# Tuning a nanobody against the TonB C-terminal domain

The target is the C-terminal region of a TonB protein from Prosthecobacter debontii: MLVGCTTNSALKMPQGVDNTYTRAYAEWQSYQKQGIPTQDPRIIKTVTPRMPESFLKRPHAKNKHTSVTVNVLAIINEQGTAEGIAIYGEGSEEFRPAIEKALRHWVFKPALLRGKPHTSCIKFPIRFVIR

The starting binder is a nanobody: EVQLVESGGGLVQTGDSLRLSCAASGSTSDIVNMAWFRQAPGKQRELVARVGFLGSTDYADFAKVRFTISRDTAKQTVYLQMSSLRPEDTAVYYCAVFSSSSSYWGQGTQVTVSS

Here is the predicted structure of the unmutated complex.
Amino acid sequence: MLVGCTTNSALKMPQGVDNTYTRAYAEWQSYQKQGIPTQDPRIIKTVTPRMPESFLKRPHAKNKHTSVTVNVLAIINEQGTAEGIAIYGEGSEEFRPAIEKALRHWVFKPALLRGKPHTSCIKFPIRFVIR
Amino acid sequence: EVQLVESGGGLVQTGDSLRLSCAASGSTSDIVNMAWFRQAPGKQRELVARVGFLGSTDYADFAKVRFTISRDTAKQTVYLQMSSLRPEDTAVYYCAVFSSSSSYWGQGTQVTVSS
């Protein structure tokens, strides 16, 4: 399974995601637009989420190169802990329990605003591959 | 469009406390952070404090101990509690709110601290 991390500001904000997450993401961008010194939150360590059993039972699961990308917005607190997530993309809610369980073991560096830890939102994809 | 109304300024004595309020109205759904700035005569405007959408705060060094910023999301209002006021805190205090694309500023409220 491949996991990518992106904080790329060019990524389109998703429709249908809880306003809390999209506003937290926009807040971080606003500080950068204001020219305030920032350091983005970063993913330091990951644990691979387990593929959901329900997805594995589908006909496509027999194809060795099937993949699914689930996009995640995570609120990272001042201690670098993920406090909550929003998930988006086709069929993505099926993956929520696996992603939440894995994220308990992930390690983040928190965002810094003027050198001080600041609660922020990070956006990243998780790619699930069937072998 | 966002409109801002500051209140709570005035003339006080050294050591007194004041609470400034700023109510935002209009198209407030896009506001992501709120702040207080101040400007004394002959000086540049400077940050006092800001508060993020999820409650994280950022204070100027002079404000860290004596001032507290807070926000009431239900009322779309930001507050600045000022304690142990000194003559050097005399300034016009400005409320500012920010969206991802725009900034909005209040007209300012005068705070004057006499010795």

The site has a helical stretch, from target Thr20 to Gln34, alongside strand residue Ile75 and a loop bearing Leu113, Arg114, Lys116, His118 and Thr119. The nanobody's CDR1 lies against the helix, CDR2 spans helix and loop, and CDR3 reaches target Gln34.

Residues are numbered sequentially along each chain, not by an antibody scheme. Every structure and change in binding here is computed, not measured. Each step mutates the best design so far, called the reference.

## 1. G52A + L54A + S56H + D58G

Is there a binding penalty from these mutations? Yes, a large one is predicted. In the reference, binder Leu54 rests on target Ala24, Ile75 and Thr119, binder Ser56 hydrogen-bonds to target Glu78 and Thr119, and binder Asp58 pairs with target Arg114. The variant has no reliable pose, plausibly because so much CDR2 contact is stripped away.

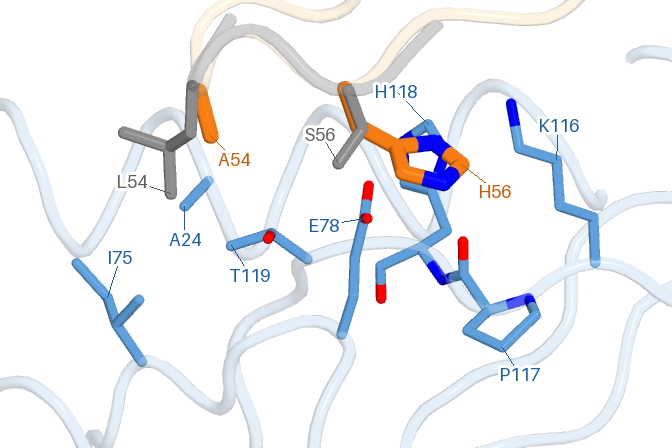
L54A and S56H are laid onto the reference pose near target Ala24, Ile75 and Thr119, with old side chains gray, new ones orange and target residues blue. Here and below, any dashes link polar atoms that lie close in one sampled model; some don't hold up in repeat predictions, and the text doesn't count them.

## 2. G52F + F53Q + T57W + S100E

Is this set an upgrade over the reference? No, it's a steep predicted downgrade, with no trustworthy pose. Binder Phe53 gives up the ring that lies against target Thr20 and Arg23, while a bulky replacement for binder Gly52 may crowd target Glu27 and Tyr31.

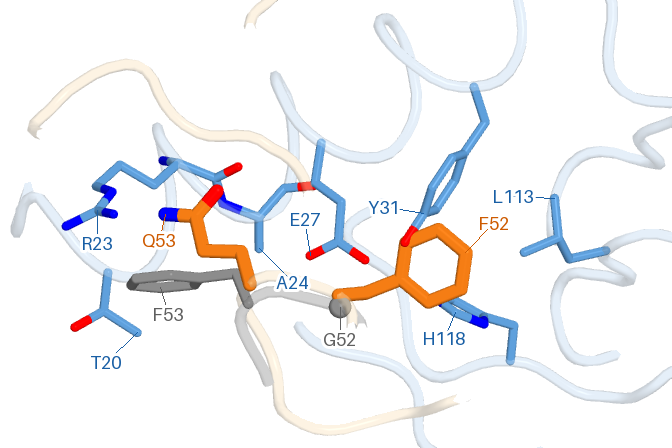
F53Q and G52F are overlaid on the reference pose beside target Thr20, Arg23, Glu27 and Tyr31.

## 3. S56H + D58Y

Would this pair hurt how the binder sticks? Yes, it's predicted to hurt badly, and the variant cannot be placed with confidence. Both mutations put rings against the target loop. Histidine may not fit where serine hydrogen-bonds, and tyrosine lacks the charge for a salt bridge with target Arg114.

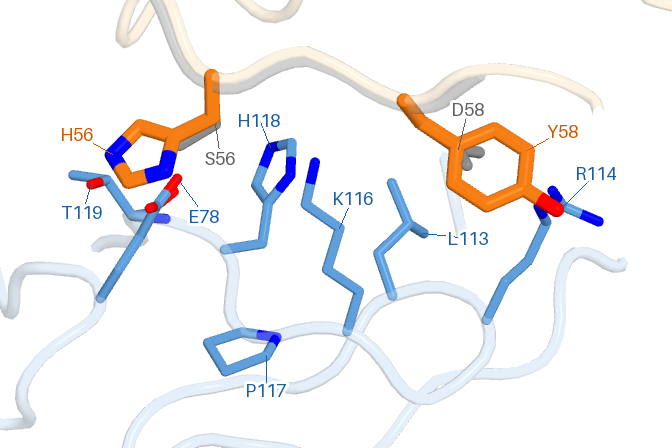
S56H and D58Y are overlaid on the reference pose near target Arg114, His118 and Thr119.

## 4. I31P + R50K + G52P + S56T

Do these mutations carry a binding penalty? Yes, a heavy one is expected, and no clear pose emerges. The prolines may distort CDR1 and CDR2, including the spot where binder Ile31's backbone bonds to target Arg23. Binder Arg50's packing against target Tyr31 could suffer too.

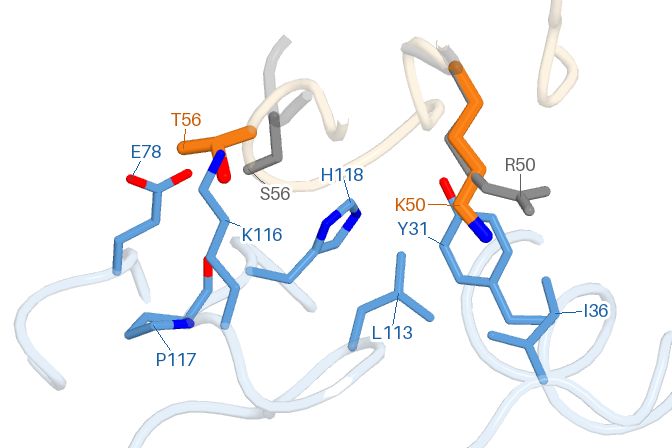
R50K and S56T are overlaid on the reference pose near target Tyr31, Glu78 and His118.

## 5. S56Y + D58E

Is this pair an upgrade for binding? No, it's a predicted downgrade. Binder Tyr56 leans on target Tyr31, Leu113 and His118 but gives up serine's hydrogen bonds. Binder Glu58 keeps the salt bridge to target Arg114 without aspartate's packing.

Nearby, binder Tyr59 loses its backbone bond to target Arg114, and binder Leu54 leaves target Ile75. New contacts with target Ala26 and Glu27 apparently don't compensate.

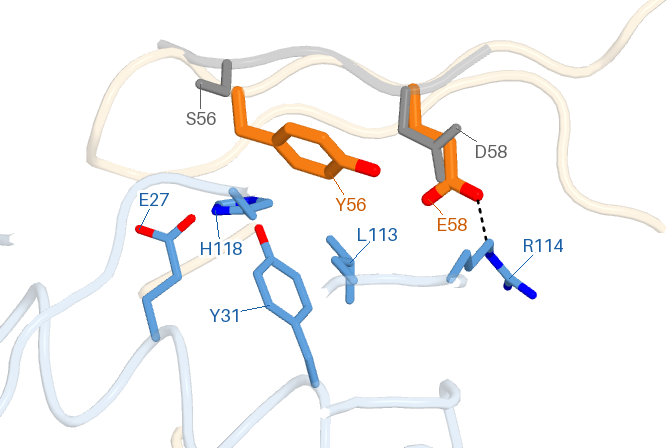
S56Y and D58E appear near target Tyr31, Arg114 and His118, with the old binder laid onto the new pose.

## 6. N33Q + R50S

Would these mutations weaken binding? Yes, the prediction is far worse, without a dependable pose. Binder Asn33 and Arg50 both touch target Tyr31 in the reference, and the asparagine also hydrogen-bonds to target Ser30. Lengthening one and shortening the other may spoil the fit around that tyrosine.

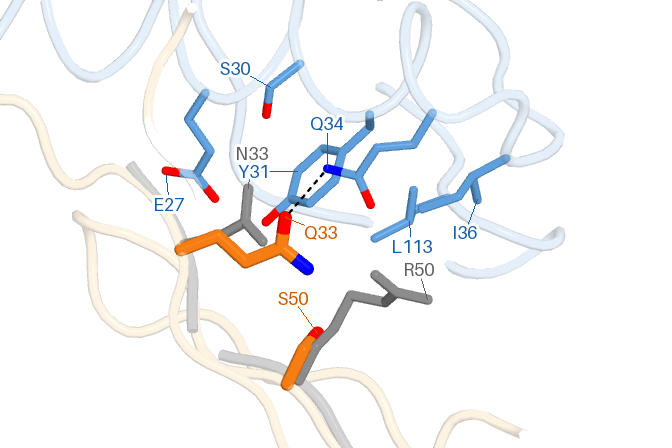
N33Q and R50S are shown with target Ser30, Tyr31 and Gln34.

## 7. F53Y + D58E

Is there any penalty from this pair? Yes, binding is predicted to weaken. The mutations add a hydroxyl near target Thr20 and Arg23 and lengthen the acid facing target Arg114. The pose is too uncertain to explain the loss, though D58E also features in step 5's decline.

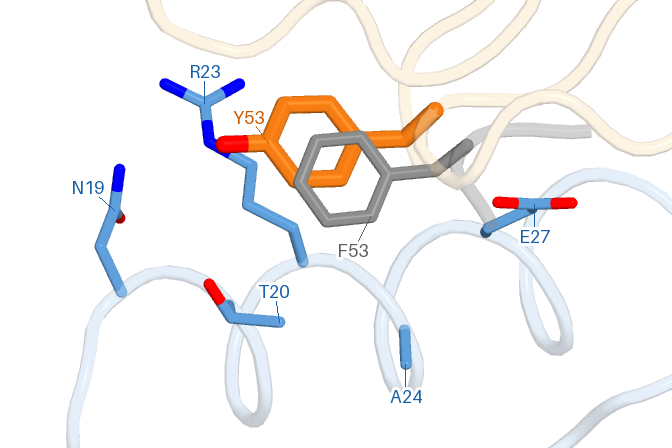
F53Y is shown with target Thr20, Arg23 and Glu27.

## 8. T28P + S29Q + V51D + S100G

Does this set improve on the reference? No, it's a large predicted downgrade, with no settled pose. Binder Ser29 bonds to target Arg23 through its backbone, and the other mutated residues only graze the target. The damage may be internal, since a charge replacing binder Val51 could destabilize the base of CDR2.

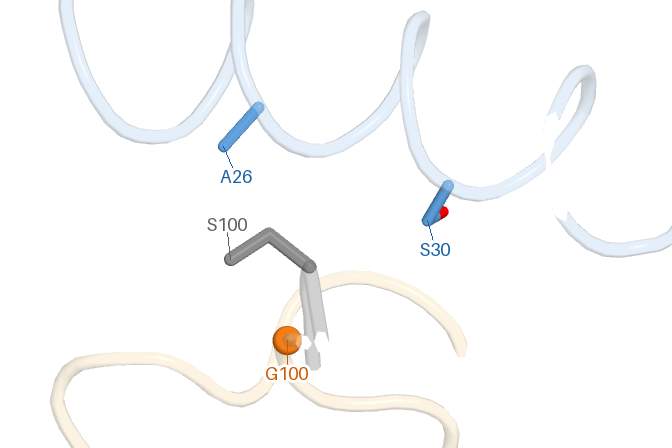
S100G is overlaid on the reference pose beside target Ala26 and Ser30.

## 9. L54M + S101Y

Would this pair loosen the binder's grip? Yes, it's predicted to. Binder Met54 still meets target Ala24 and Thr119 but loses Ile75, while binder Tyr101 merely brushes target Lys33. Branched leucine may fill this nonpolar patch better than flexible methionine.

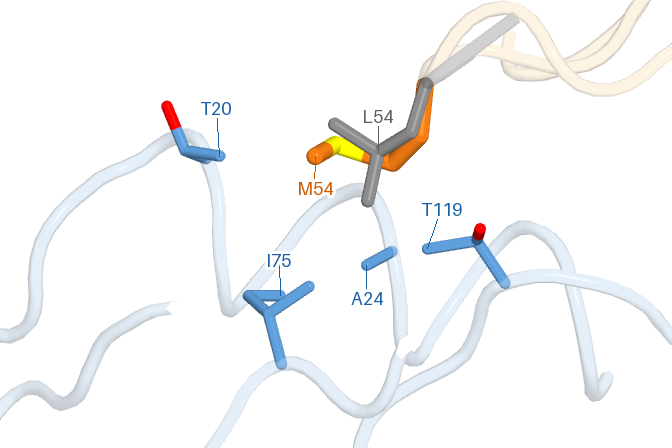
L54M is shown with target Ala24, Ile75 and Thr119.

## 10. S29D + F53Y

Is there a binding penalty here? None; it's a predicted bonus, and both mutations enter the reference. Binder Tyr53 keeps phenylalanine's contacts and adds packing against target Glu27. Binder Asp29 retains the backbone bond to target Arg23, which gains a salt bridge with binder Asp30. That arginine loses its bond to binder Ile31 but is no longer close to the like charge of binder Arg71.

A more acidic CDR1 plausibly suits the target arginine, though neither mutation is isolated. Since step 7 also includes F53Y, its partner mutation seems to matter.

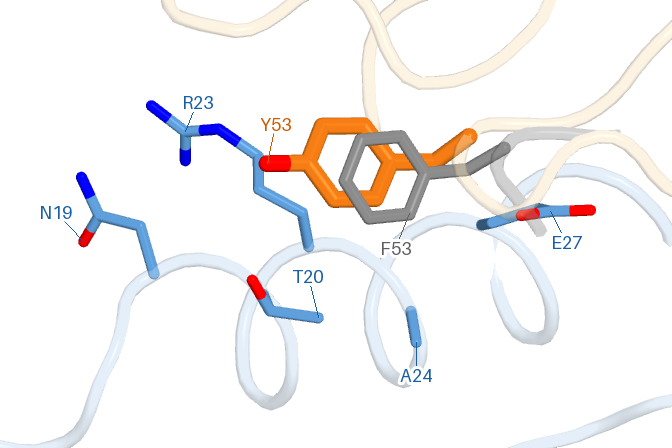
F53Y is shown among target Thr20, Arg23, Ala24 and Glu27.

## 11. G52R + F98T

Is this pair an upgrade over the new reference? No, predicted binding drops sharply, and the pose is unreliable. Arginine may be too large for the space by target Glu27 and Tyr31, while binder Phe98 loses the ring that covers target Gln34.

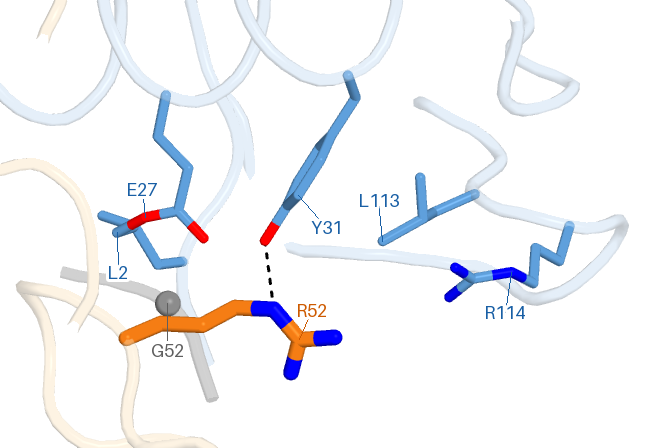
G52R is shown with target Glu27, Tyr31 and Leu113.

## 12. N33S + Y53I + L54F + S101F

Would these mutations hurt binding? No, little effect is predicted, so the reference stays. Binder Phe54 keeps target Ala24 and Ile75 and also reaches Thr20, Thr119 and Ser120. Binder Ile53 packs against target Arg23 and Ala24, giving up packing on Thr20 and Glu27.

Meanwhile, binder Ser33 holds target Tyr31 without the bond to target Ser30, and binder Asp29 and Asp30 lose their links to target Arg23. Gains and losses may simply cancel.

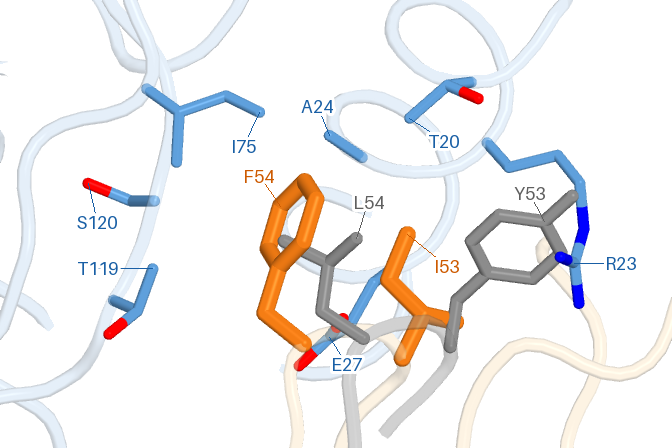
L54F and Y53I are shown with target Arg23, Ala24, Ile75 and Thr119.

## 13. D29I + N33D + L54D + S56L

Does this set cost any binding? Yes, the predicted penalty is severe, and no convincing pose remains. Binder Asp54 would put a charge against nonpolar target Ala24 and Ile75, and binder Asp33 could be repelled by target Glu27.

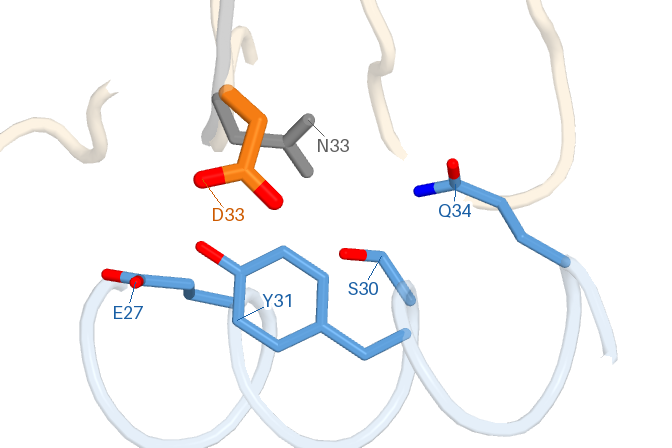
N33D is overlaid on the reference pose near target Glu27, Ser30 and Tyr31.

## 14. D30S + V32L + Y53I + S56N

Is this combination an upgrade? Yes, it's a predicted upgrade, and all its mutations carry forward. Where the reference's Ser56 only rests against target His118, binder Asn56 also hydrogen-bonds to it and to the backbone of target Thr119. Binder Leu32 keeps valine's contacts with target Arg23, Ala26 and Glu27, and binder Ile53 trades target Thr20 for Ala24. Binder Ile31 regains its bond to target Arg23, and binder Leu47 meets target Arg114.

The salt bridge from binder position 30 disappears, as do hydrogen bonds to target Ser30 and Lys33. A better hold on the loop may outweigh these losses, but no single mutation can take the credit.

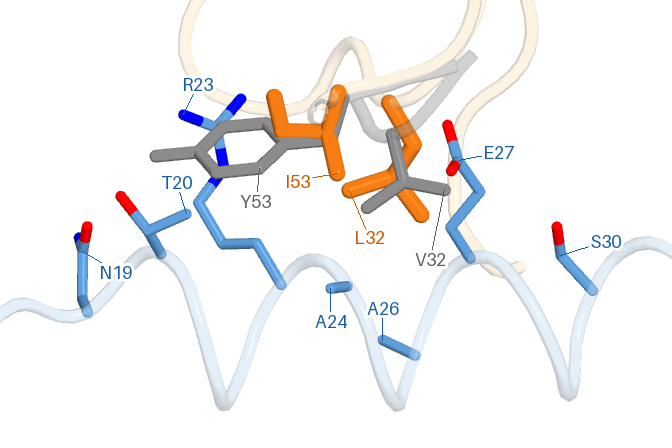
Y53I and V32L are shown with target Arg23, Ala24, Ala26 and Glu27.

## 15. N33T + F98P

Would this pair hurt how the binder sticks? Yes, it's expected to hurt greatly, leaving the pose unresolved. Branched threonine may sit poorly against target Tyr31, while proline removes the ring on target Gln34 and could bend CDR3.

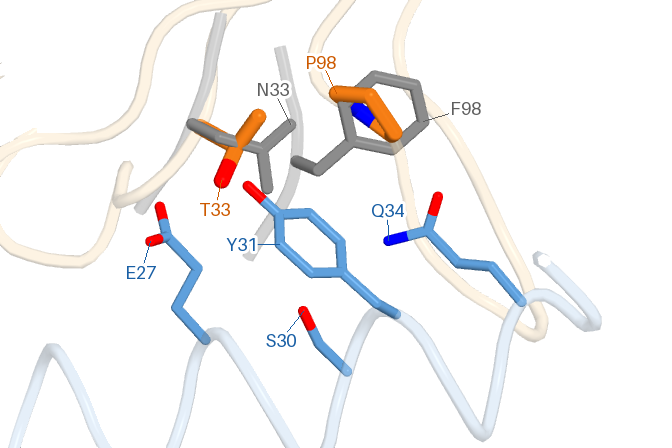
N33T and F98P are overlaid on the reference pose near target Tyr31 and Gln34.

## 16. L32I + N33D + I53F + N56S

Is there a penalty from these mutations? Yes, a large one is computed, again without a credible pose. Binder Phe53 and Ser56 are both accommodated in the starting design, so suspicion falls more on binder Ile32 and Asp33 against the target helix. Losing binder Asn56's hydrogen bonds may add to the cost.

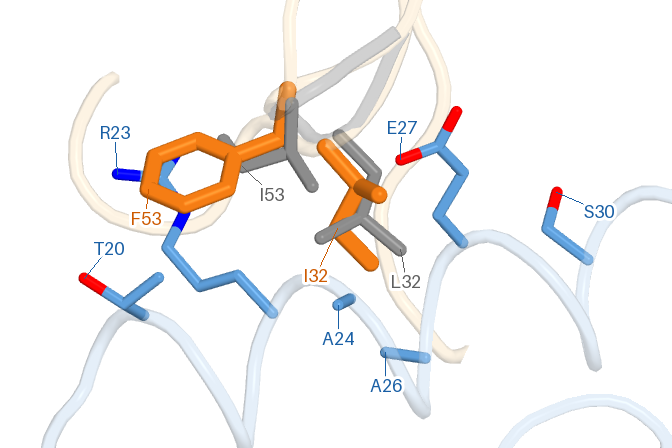
I53F and L32I are shown with target Arg23, Ala26 and Glu27.

## What this target wants from a binder

The best design comes from step 14 and carries S29D + D30S + V32L + F53I + S56N: EVQLVESGGGLVQTGDSLRLSCAASGSTDSILNMAWFRQAPGKQRELVARVGILGNTDYADFAKVRFTISRDTAKQTVYLQMSSLRPEDTAVYYCAVFSSSSSYWGQGTQVTVSS

Its predicted binding is far better than the starting design's, though the modelled interface is only moderately confident.

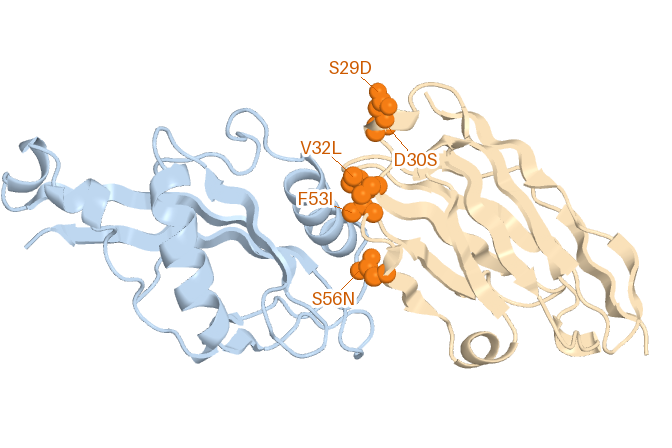
The final complex shows the target in pale blue and the binder in pale orange, with side chains that differ from the start as orange spheres.

Along the helix, the predictions favor nonpolar side chains at binder positions 32 and 53, here leucine and isoleucine, covering target Arg23 to Glu27. Binder position 54 suits a hydrophobe that reaches target Ile75, such as leucine or perhaps phenylalanine. They also favor keeping binder Asn33 and Arg50 on target Tyr31, and binder Phe98 on target Gln34.

At the loop, they favor a compact hydrogen-bonding residue at binder position 56, facing target His118 and Thr119. Binder Asp58 pairs with target Arg114 and Lys116 in the final model, supported by the backbone of binder Tyr59, and every variant replacing it fares worse, even with glutamate.

Because the mutations come in groups, the warnings are inferences. The predictions disfavor replacing binder Gly52, putting acids at binder positions 33 or 54, placing rings at 56, and adding prolines to the binding loops.